Side-chain swaps in an antibody Fv modelled against a nuclear transport factor 2 family protein

The target was a nuclear transport factor 2 family protein from Lactobacillaceae, possibly a single domain of it. Every structure and binding effect described here was computed, not measured.

Target sequence: MISQAQQHQKIQTYFQMWLNRDWSRLADLFTSNCVYEECYGPVYRNFAEIQQWINHQKQKQVVTAWPIHEFIDAGPTVIVTWTFAAREQTSYLFDGVSIIHFAADGRFDQVREFEAKHERRYPYENAETKKY

Starting Fv: VH: QVQLVQSGAEVKETGESLNISCKVSGNSFGYDWISWVRQMPGNGLEWMGRILPVVSYKNYRPSFQGHVTISADKSTSTAYLQWRSLKASDTAMYYCARTRMPSRGPPKGDPDNDIWGQGTMVTVSS VL: EIVMTQSPLTLPVTPGAPASISCRSSQSSNEKVYRRFLDWYLQKPGQSPQLLIYLLSKRYSGVPDRFSGSGSGTDFTLKISRVEAEDVGVYYCMQDAPYQDFGQGTRLEIK

A model of the two together, with the target as the first chain:
Amino acid sequence: MISQAQQHQKIQTYFQMWLNRDWSRLADLFTSNCVYEECYGPVYRNFAEIQQWINHQKQKQVVTAWPIHEFIDAGPTVIVTWTFAAREQTSYLFDGVSIIHFAADGRFDQVREFEAKHERRYPYENAETKKY
Amino acid sequence: QVQLVQSGAEVKETGESLNISCKVSGNSFGYDWISWVRQMPGNGLEWMGRILPVVSYKNYRPSFQGHVTISADKSTSTAYLQWRSLKASDTAMYYCARTRMPSRGPPKGDPDNDIWGQGTMVTVSS
Amino acid sequence: EIVMTQSPLTLPVTPGAPASISCRSSQSSNEKVYRRFLDWYLQKPGQSPQLLIYLLSKRYSGVPDRFSGSGSGTDFTLKISRVEAEDVGVYYCMQDAPYQDFGQGTRLEIK
């Protein structure tokens, strides 16, 4: 099992592949049977499907920002919080969480992504409510 | 109705530091990219870099990396372009421009650099 | 980085005549996604640049329909069907990929 620092570095390397548009070492990060669940609903059942997805996605999407905010370590599992910005025909941005499980050899064998709104509302910040 | 208002003209000497500003009015600061564009006297436009203030994410054209710093202050809705040590070749007009980044809503095909500041002339003498 | 090469560099035009400005991308990769992120800008004398065309062929709000953009492969064209006096200035193409690479500019002049 690789160290937490090595786990974090592999996650950062994966994110950088999208920012730099260089996936030449993608196979170093994923086991052959890795399951990747996108926050949008699609599931890629193995590395061949992950590679097919990236080959198609790179033709229509440009990732413009993907800062990581926090790592939460749980042994072979790392939870990563982030913000994602991309451009297709329109630009968009959202917050997200990845739950990433590591195989014994230190590659990802499961990735699950979840989406959240980045914009926050404060429904109780109205200062016009007064008390006597 | 977004407006970008830049700080005034600067006359400086080689080796001095400088910080110029781009204040965003209207209510879109934070979610839009703010780019800085240089125009040297008699020359065309050169993109220098940009910042996405909501997450303080920035990227630079490699030729400007390390020479300038782009930053933003969300509390004042202001983006900045900073030099630690000016060179004579920094004499130019500097523009800020925004690219809209909608946080939500249907896809629309959003334009790049649709709103520009008025420009800040920087003159650097040796 | 991509080099955007404009032609001509200076374009004198009779009022009312059509004008055409070419822009060529040096794009060295098979990254076709960037080709649709092509803009045209006009910088009128003494003014900040203003957006005319984005996403290859879309006119920005308020831009007259005499302006049109097109492109195929690495070659892009801005056309003005009838040049007016207010069209004087320097025209720039720009491809956003992943840096915003401007062409060197085409100065449109009334002769």

Numbering runs sequentially along each chain. Antibody residues carry VH or VL, and unprefixed residues belong to the target.

In the starting model, VH W33, VH V55 and VH Y57 covered a patch formed by T64, A65, P67 and T83. VH Y31 and VH V54 lay against H118, and VH M101 against the strand from S91 to L93. VL V33 and VL F37 packed around V62. Salt bridges joined VL E31 to R21, and both VH D112 and VL D96 to R87.

Variant 1. The swap VL E31Q, in CDR-L1, was predicted to diminish binding sharply. The glutamate had formed a salt bridge with R21, and with glutamine the Fv could no longer be placed with confidence. Glutamine keeps the shape of glutamate but lacks its charge, which suggests that this site needed an anion. The starting design remained the running best.

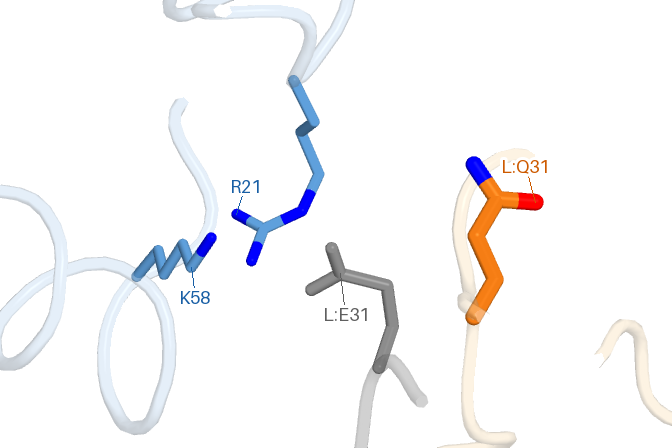
VL E31Q, laid onto the earlier pose near R21 and K58, with the old side chain gray, the new one orange and target residues blue. Dashes in these pictures mark polar contacts in a single prediction; the discussion ignores those that don't recur across predictions.

Variant 2. With VH G109S and VH D110T in CDR-H3 and VL F37K in CDR-L1, computed binding went far down. The two VH residues had only grazed the target around Q89 and T90, whereas VL F37 had packed on V62, R87 and E88. No reliable pose emerged. Putting a cation beside R87 in place of an aromatic ring was a plausible cause, though that swap was not tested alone.

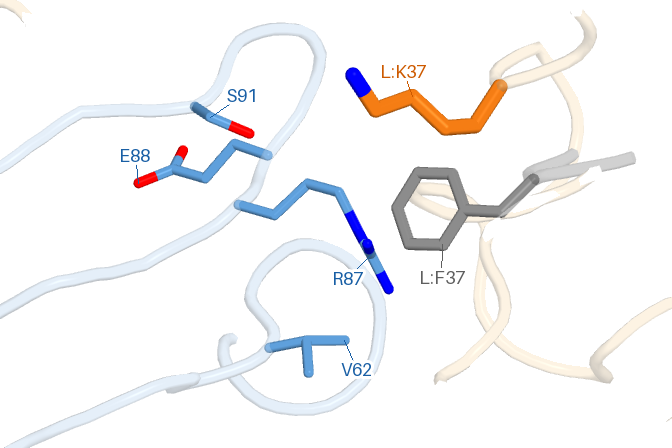
VL F37K beside V62, R87, E88 and S91.

Variant 3. Combining VH L52F, VH D112L and VL E31A was predicted to be strongly deleterious. VH L52, in CDR-H2, had brushed A65, A85 and L93, and the two acids had paired with R87 and R21. The variant's pose was uncertain. Removing those charges probably cost binding, and the larger ring may have crowded its site.

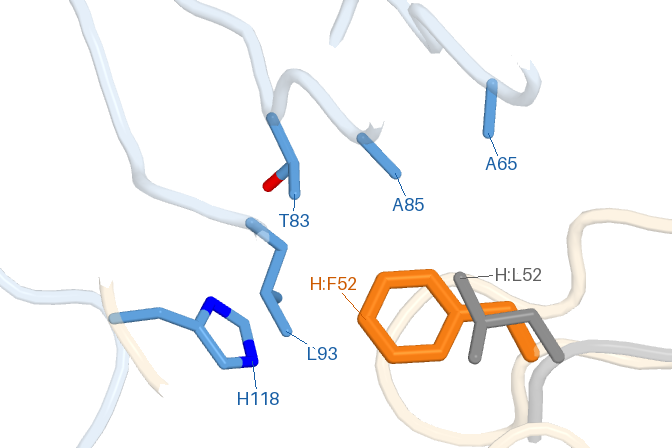
VH L52F among A65, T83, A85, L93 and H118.

Variant 4. Computed binding went down steeply with VH W33N, in CDR-H1. Tryptophan had rested on the strand residues T64 and A65, and no dependable pose was found without it. Such small target side chains leave room for a broad ring, which a short, polar asparagine presumably could not replace.

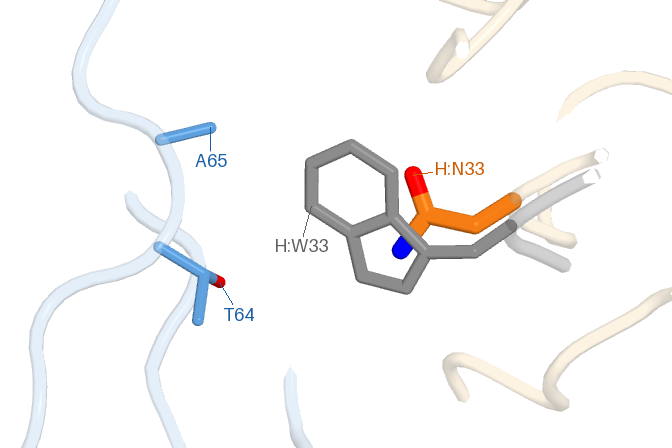
VH W33N next to T64 and A65.

Variant 5. VL A97V, in CDR-L3, was predicted to boost binding. Alanine had made no lasting contact, while valine packed on R21 and V62. The added methyl groups apparently filled a gap at the interface. This variant became the running best.

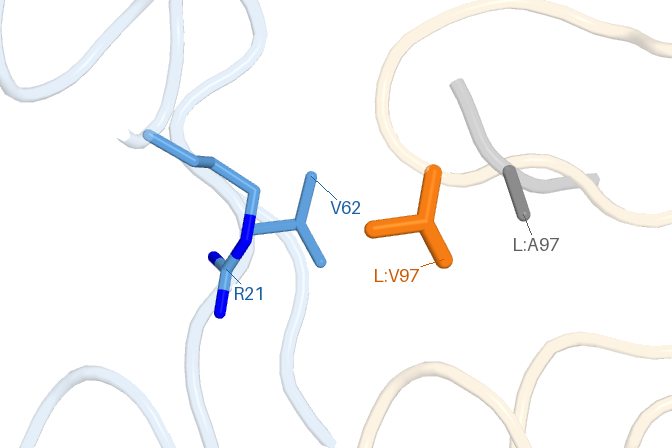
VL A97V with R21 and V62.

Variant 6. VH P106D, in CDR-H3, was predicted to be neutral. Proline had no consistent contact with the target, and aspartate merely skimmed T90, so the position seemed too peripheral to contribute much. The swap was not kept.

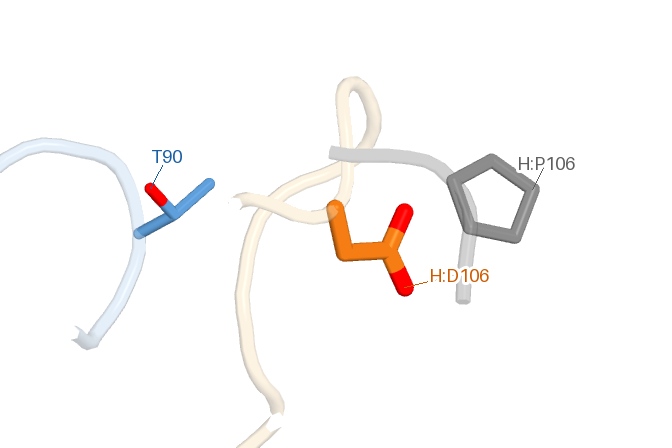
VH P106D near T90.

Variant 7. VH P102V, VH D112W and VL K32T together left computed binding about level. VH P102 had packed on S91; valine packed on T90 and formed a backbone-to-backbone hydrogen bond with S91. The tryptophan lay against R87 in place of a salt bridge, and the threonine added a hydrogen bond to the Q59 backbone. VH R104 gained packing on Y40, Y92 and F94, while VH D110 lost its bond to the S91 backbone and VL V97 its contact with R21. Gains and losses may have cancelled, and the running best stood.

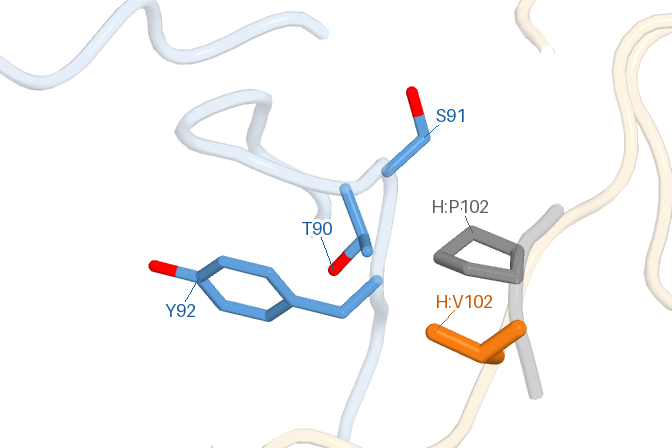
VH P102V alongside T90, S91 and Y92.

Variant 8. VH W33I was predicted to diminish binding greatly. The ring that had covered T64 and A65 was gone, and the model again failed to settle on a pose. Since isoleucine, like asparagine, fell short, hydrophobicity alone seemed insufficient and a large, flat surface was probably needed.

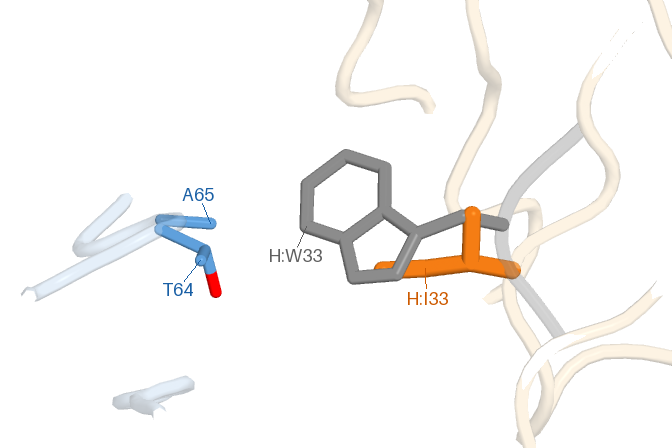
VH W33I next to T64 and A65.

Variant 9. For VL Y34A, VL F37M and VL P98H, computed binding went down heavily. VL Y34 had lightly touched R21, and VL P98 had skirted L19 and V62. The variant could not be positioned reliably. VL F37 had the firmest contacts of the three, and flexible methionine may have been a poor substitute against V62, R87 and E88, but the effects could not be separated.

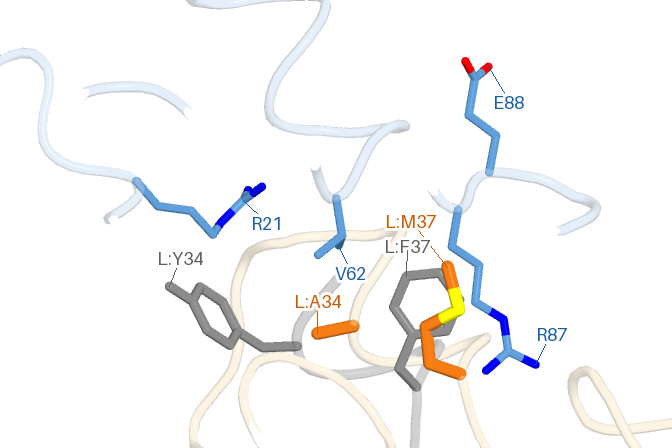
VL F37M and VL Y34A with R21, V62, R87 and E88.

Variant 10. VL E31D was predicted to be beneficial. In the running best, the glutamate bridged both R21 and the helix residue K58 and packed on K58 and Q59; aspartate kept all of this. Nearby, VL Y34 gained a hydrogen bond to R21, and the bond from VL K32 to Q59 became backbone-to-backbone. A shorter acid may have seated CDR-L1 better while preserving the charge that glutamine had lacked. The swap was carried forward.

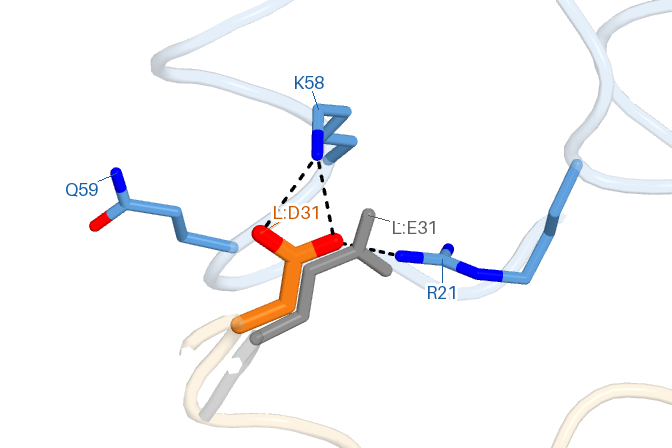
VL E31D with R21, K58 and Q59.

Variant 11. VH Y57E, VH D110K and VL R36I were jointly predicted to be highly deleterious. VH Y57, in CDR-H2, had packed on A65 and P67, VH D110 had hydrogen-bonded to S91, and VL R36 to the K60 backbone. No trustworthy pose remained. A carboxylate would suit the nonpolar A65 and P67 poorly, although the other swaps also removed polar partners for the target.

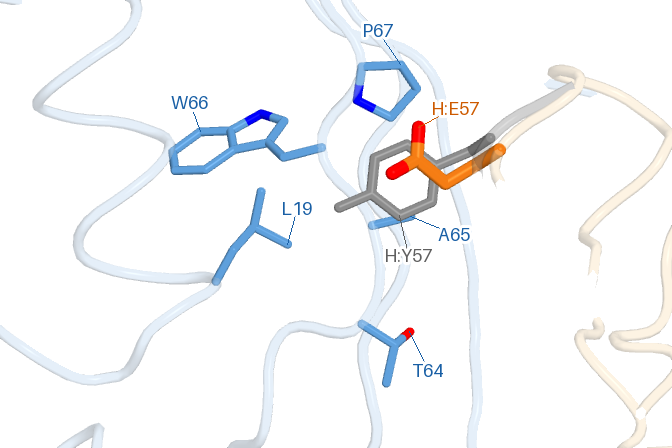
VH Y57E near L19, T64, A65, W66 and P67.

Variant 12. Computed binding went up with VH D112E, VL R36L and VL P98L. Glutamate retained the salt bridge to R87. VL L36 gave up the bond to K60 and only brushed E88 and Q89, so that bond was evidently dispensable here. VL L98 packed on N20 and R21, where proline had made only glancing contact with L19 and R21, and VH D110 gained a backbone bond with Q89. The fuller packing may have helped, but no swap was isolated. All three entered the running best.

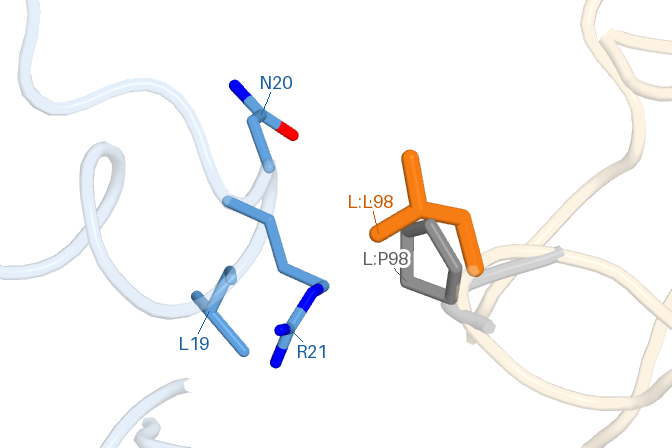
VL P98L beside L19, N20 and R21.

Variant 13. VH P102V, VH S103E and VH G105S, all in CDR-H3, were predicted to diminish binding substantially. VH V102 exchanged proline's packing on Y92 and L93 for backbone bonds with S91 and L93. VH E103 left serine's faint contacts with T90 and S91 to pack on K117 and H118 and bond to the H118 and E119 backbone, though close to the like charge of E119. Position VH 105 had no stable contact either way. VH R104 gained contacts, while VL K32 lost its backbone bond with Q59 and VL V97 its packing on R21. These changes did not readily explain so large a drop, and the variant was set aside.

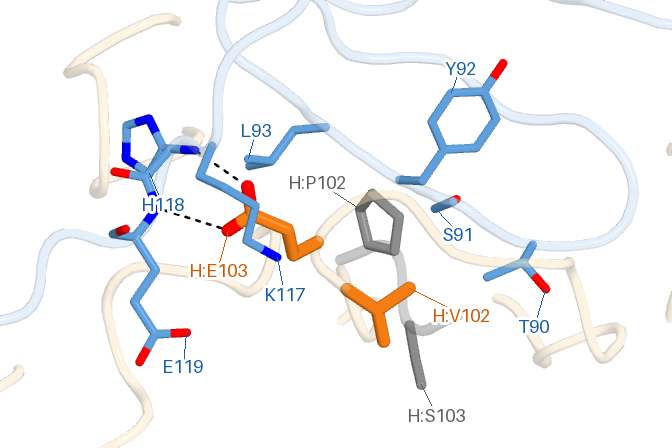
VH S103E and VH P102V, with the old binder laid onto the new pose, near S91, Y92, L93, K117, H118 and E119.

Variant 14. With VL D31A, VL Y34N and VL F37L, computed binding went down sharply. The swaps removed the salt bridges to R21 and K58, a light touch on R21, and the ring packed against V62, R87 and E88. The pose became unreliable. Loss of the acid could have sufficed, judging by variant 1, so the cost of leucine at VL 37 remained uncertain.

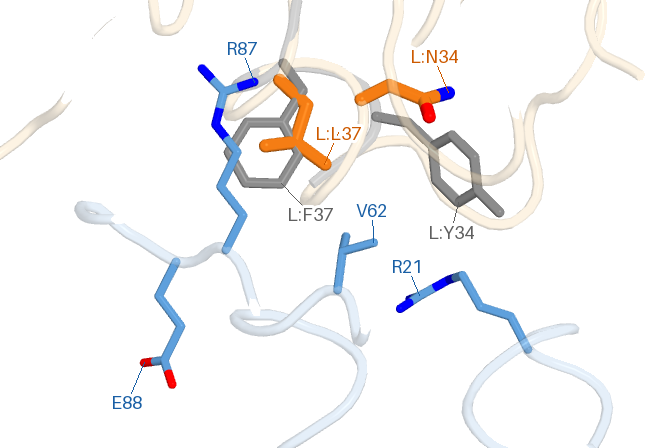
VL F37L and VL Y34N with R21, V62, R87 and E88.

Variant 15. The set of VL L55Y, VL D96L and VL L98F was predicted to be deleterious. In CDR-L2, tyrosine packed on Q89, which leucine had scarcely reached, and VL F98 kept the packing on N20 and R21. VL L96, however, only grazed R87, where aspartate had formed a salt bridge. VH D110 and VL K32 also lost hydrogen bonds, while VH L52, VH P102 and VH R104 gained contacts. The lost charge pair was a likely but unproven cause, and the running best was unchanged.

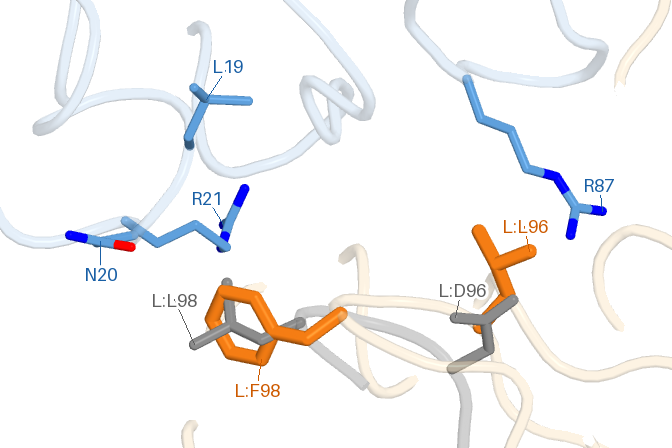
VL L98F and VL D96L with L19, N20, R21 and R87.

Variant 16. VH M101V, VH P102V and VH S103E were predicted to boost binding. VH V101 packed on S91, Y92 and L93, giving up methionine's reach to A85. VH V102 formed backbone bonds with S91 and L93; unlike proline, valine has an amide hydrogen to donate and favors an extended strand. VH E103 again engaged the loop from K117 to E119. VH R104 gained packing on Y40 and a backbone bond with L93, and VH Y31 reached L93, while VH D110 lost contacts with Q89, T90 and S91. Two swaps were shared with variant 13, so valine at VH 101, the retained glycine at VH 105, or both presumably let this arrangement pay off. All three swaps were kept.

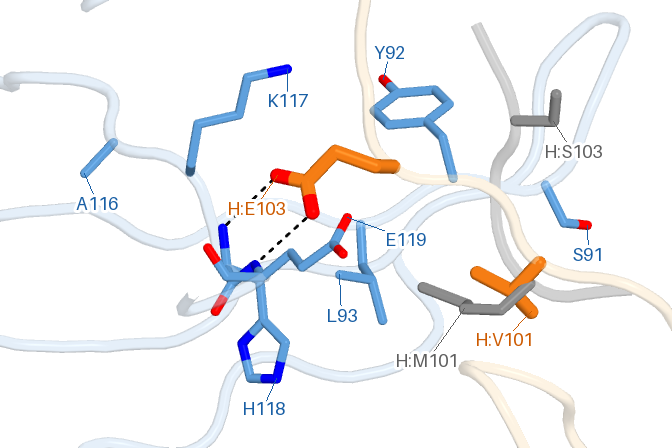
VH S103E and VH M101V, with the old binder laid onto the new pose, near S91, Y92, L93, K117, H118 and E119.

Variant 16 was the best design overall, with a confidently modelled interface and computed binding far above that of the start. It carried VH M101V, VH P102V, VH S103E, VH D112E, VL E31D, VL R36L, VL A97V and VL P98L.

Final Fv: VH: QVQLVQSGAEVKETGESLNISCKVSGNSFGYDWISWVRQMPGNGLEWMGRILPVVSYKNYRPSFQGHVTISADKSTSTAYLQWRSLKASDTAMYYCARTRVVERGPPKGDPENDIWGQGTMVTVSS VL: EIVMTQSPLTLPVTPGAPASISCRSSQSSNDKVYRLFLDWYLQKPGQSPQLLIYLLSKRYSGVPDRFSGSGSGTDFTLKISRVEAEDVGVYYCMQDVLYQDFGQGTRLEIK

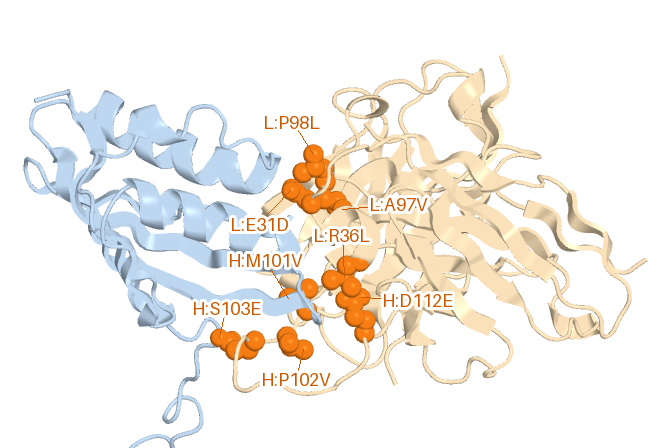
The final complex, with the target pale blue, the binder pale orange and side chains that differ from the start as orange spheres.

On this target, the predictions favored an acid at VL 31, preferably aspartate, facing R21 and K58; tryptophan at VH 33 over T64 and A65; and valine at VL 97 against V62. Evidence from combined swaps also favored aromatic rings at VL 37 and VH 57, leucine at VL 98 on N20 and R21, and acids at VL 96 and VH 112 around R87, although tryptophan at VH 112 was tolerated in one combination. In CDR-H3, they favored valines at VH 101 and VH 102 along the S91 to L93 strand, followed by glutamate at VH 103, with glycine kept at VH 105. The changes to avoid were neutralizing VL 31, shrinking VH W33 and, less certainly, replacing VL F37, VH Y57 or VL D96.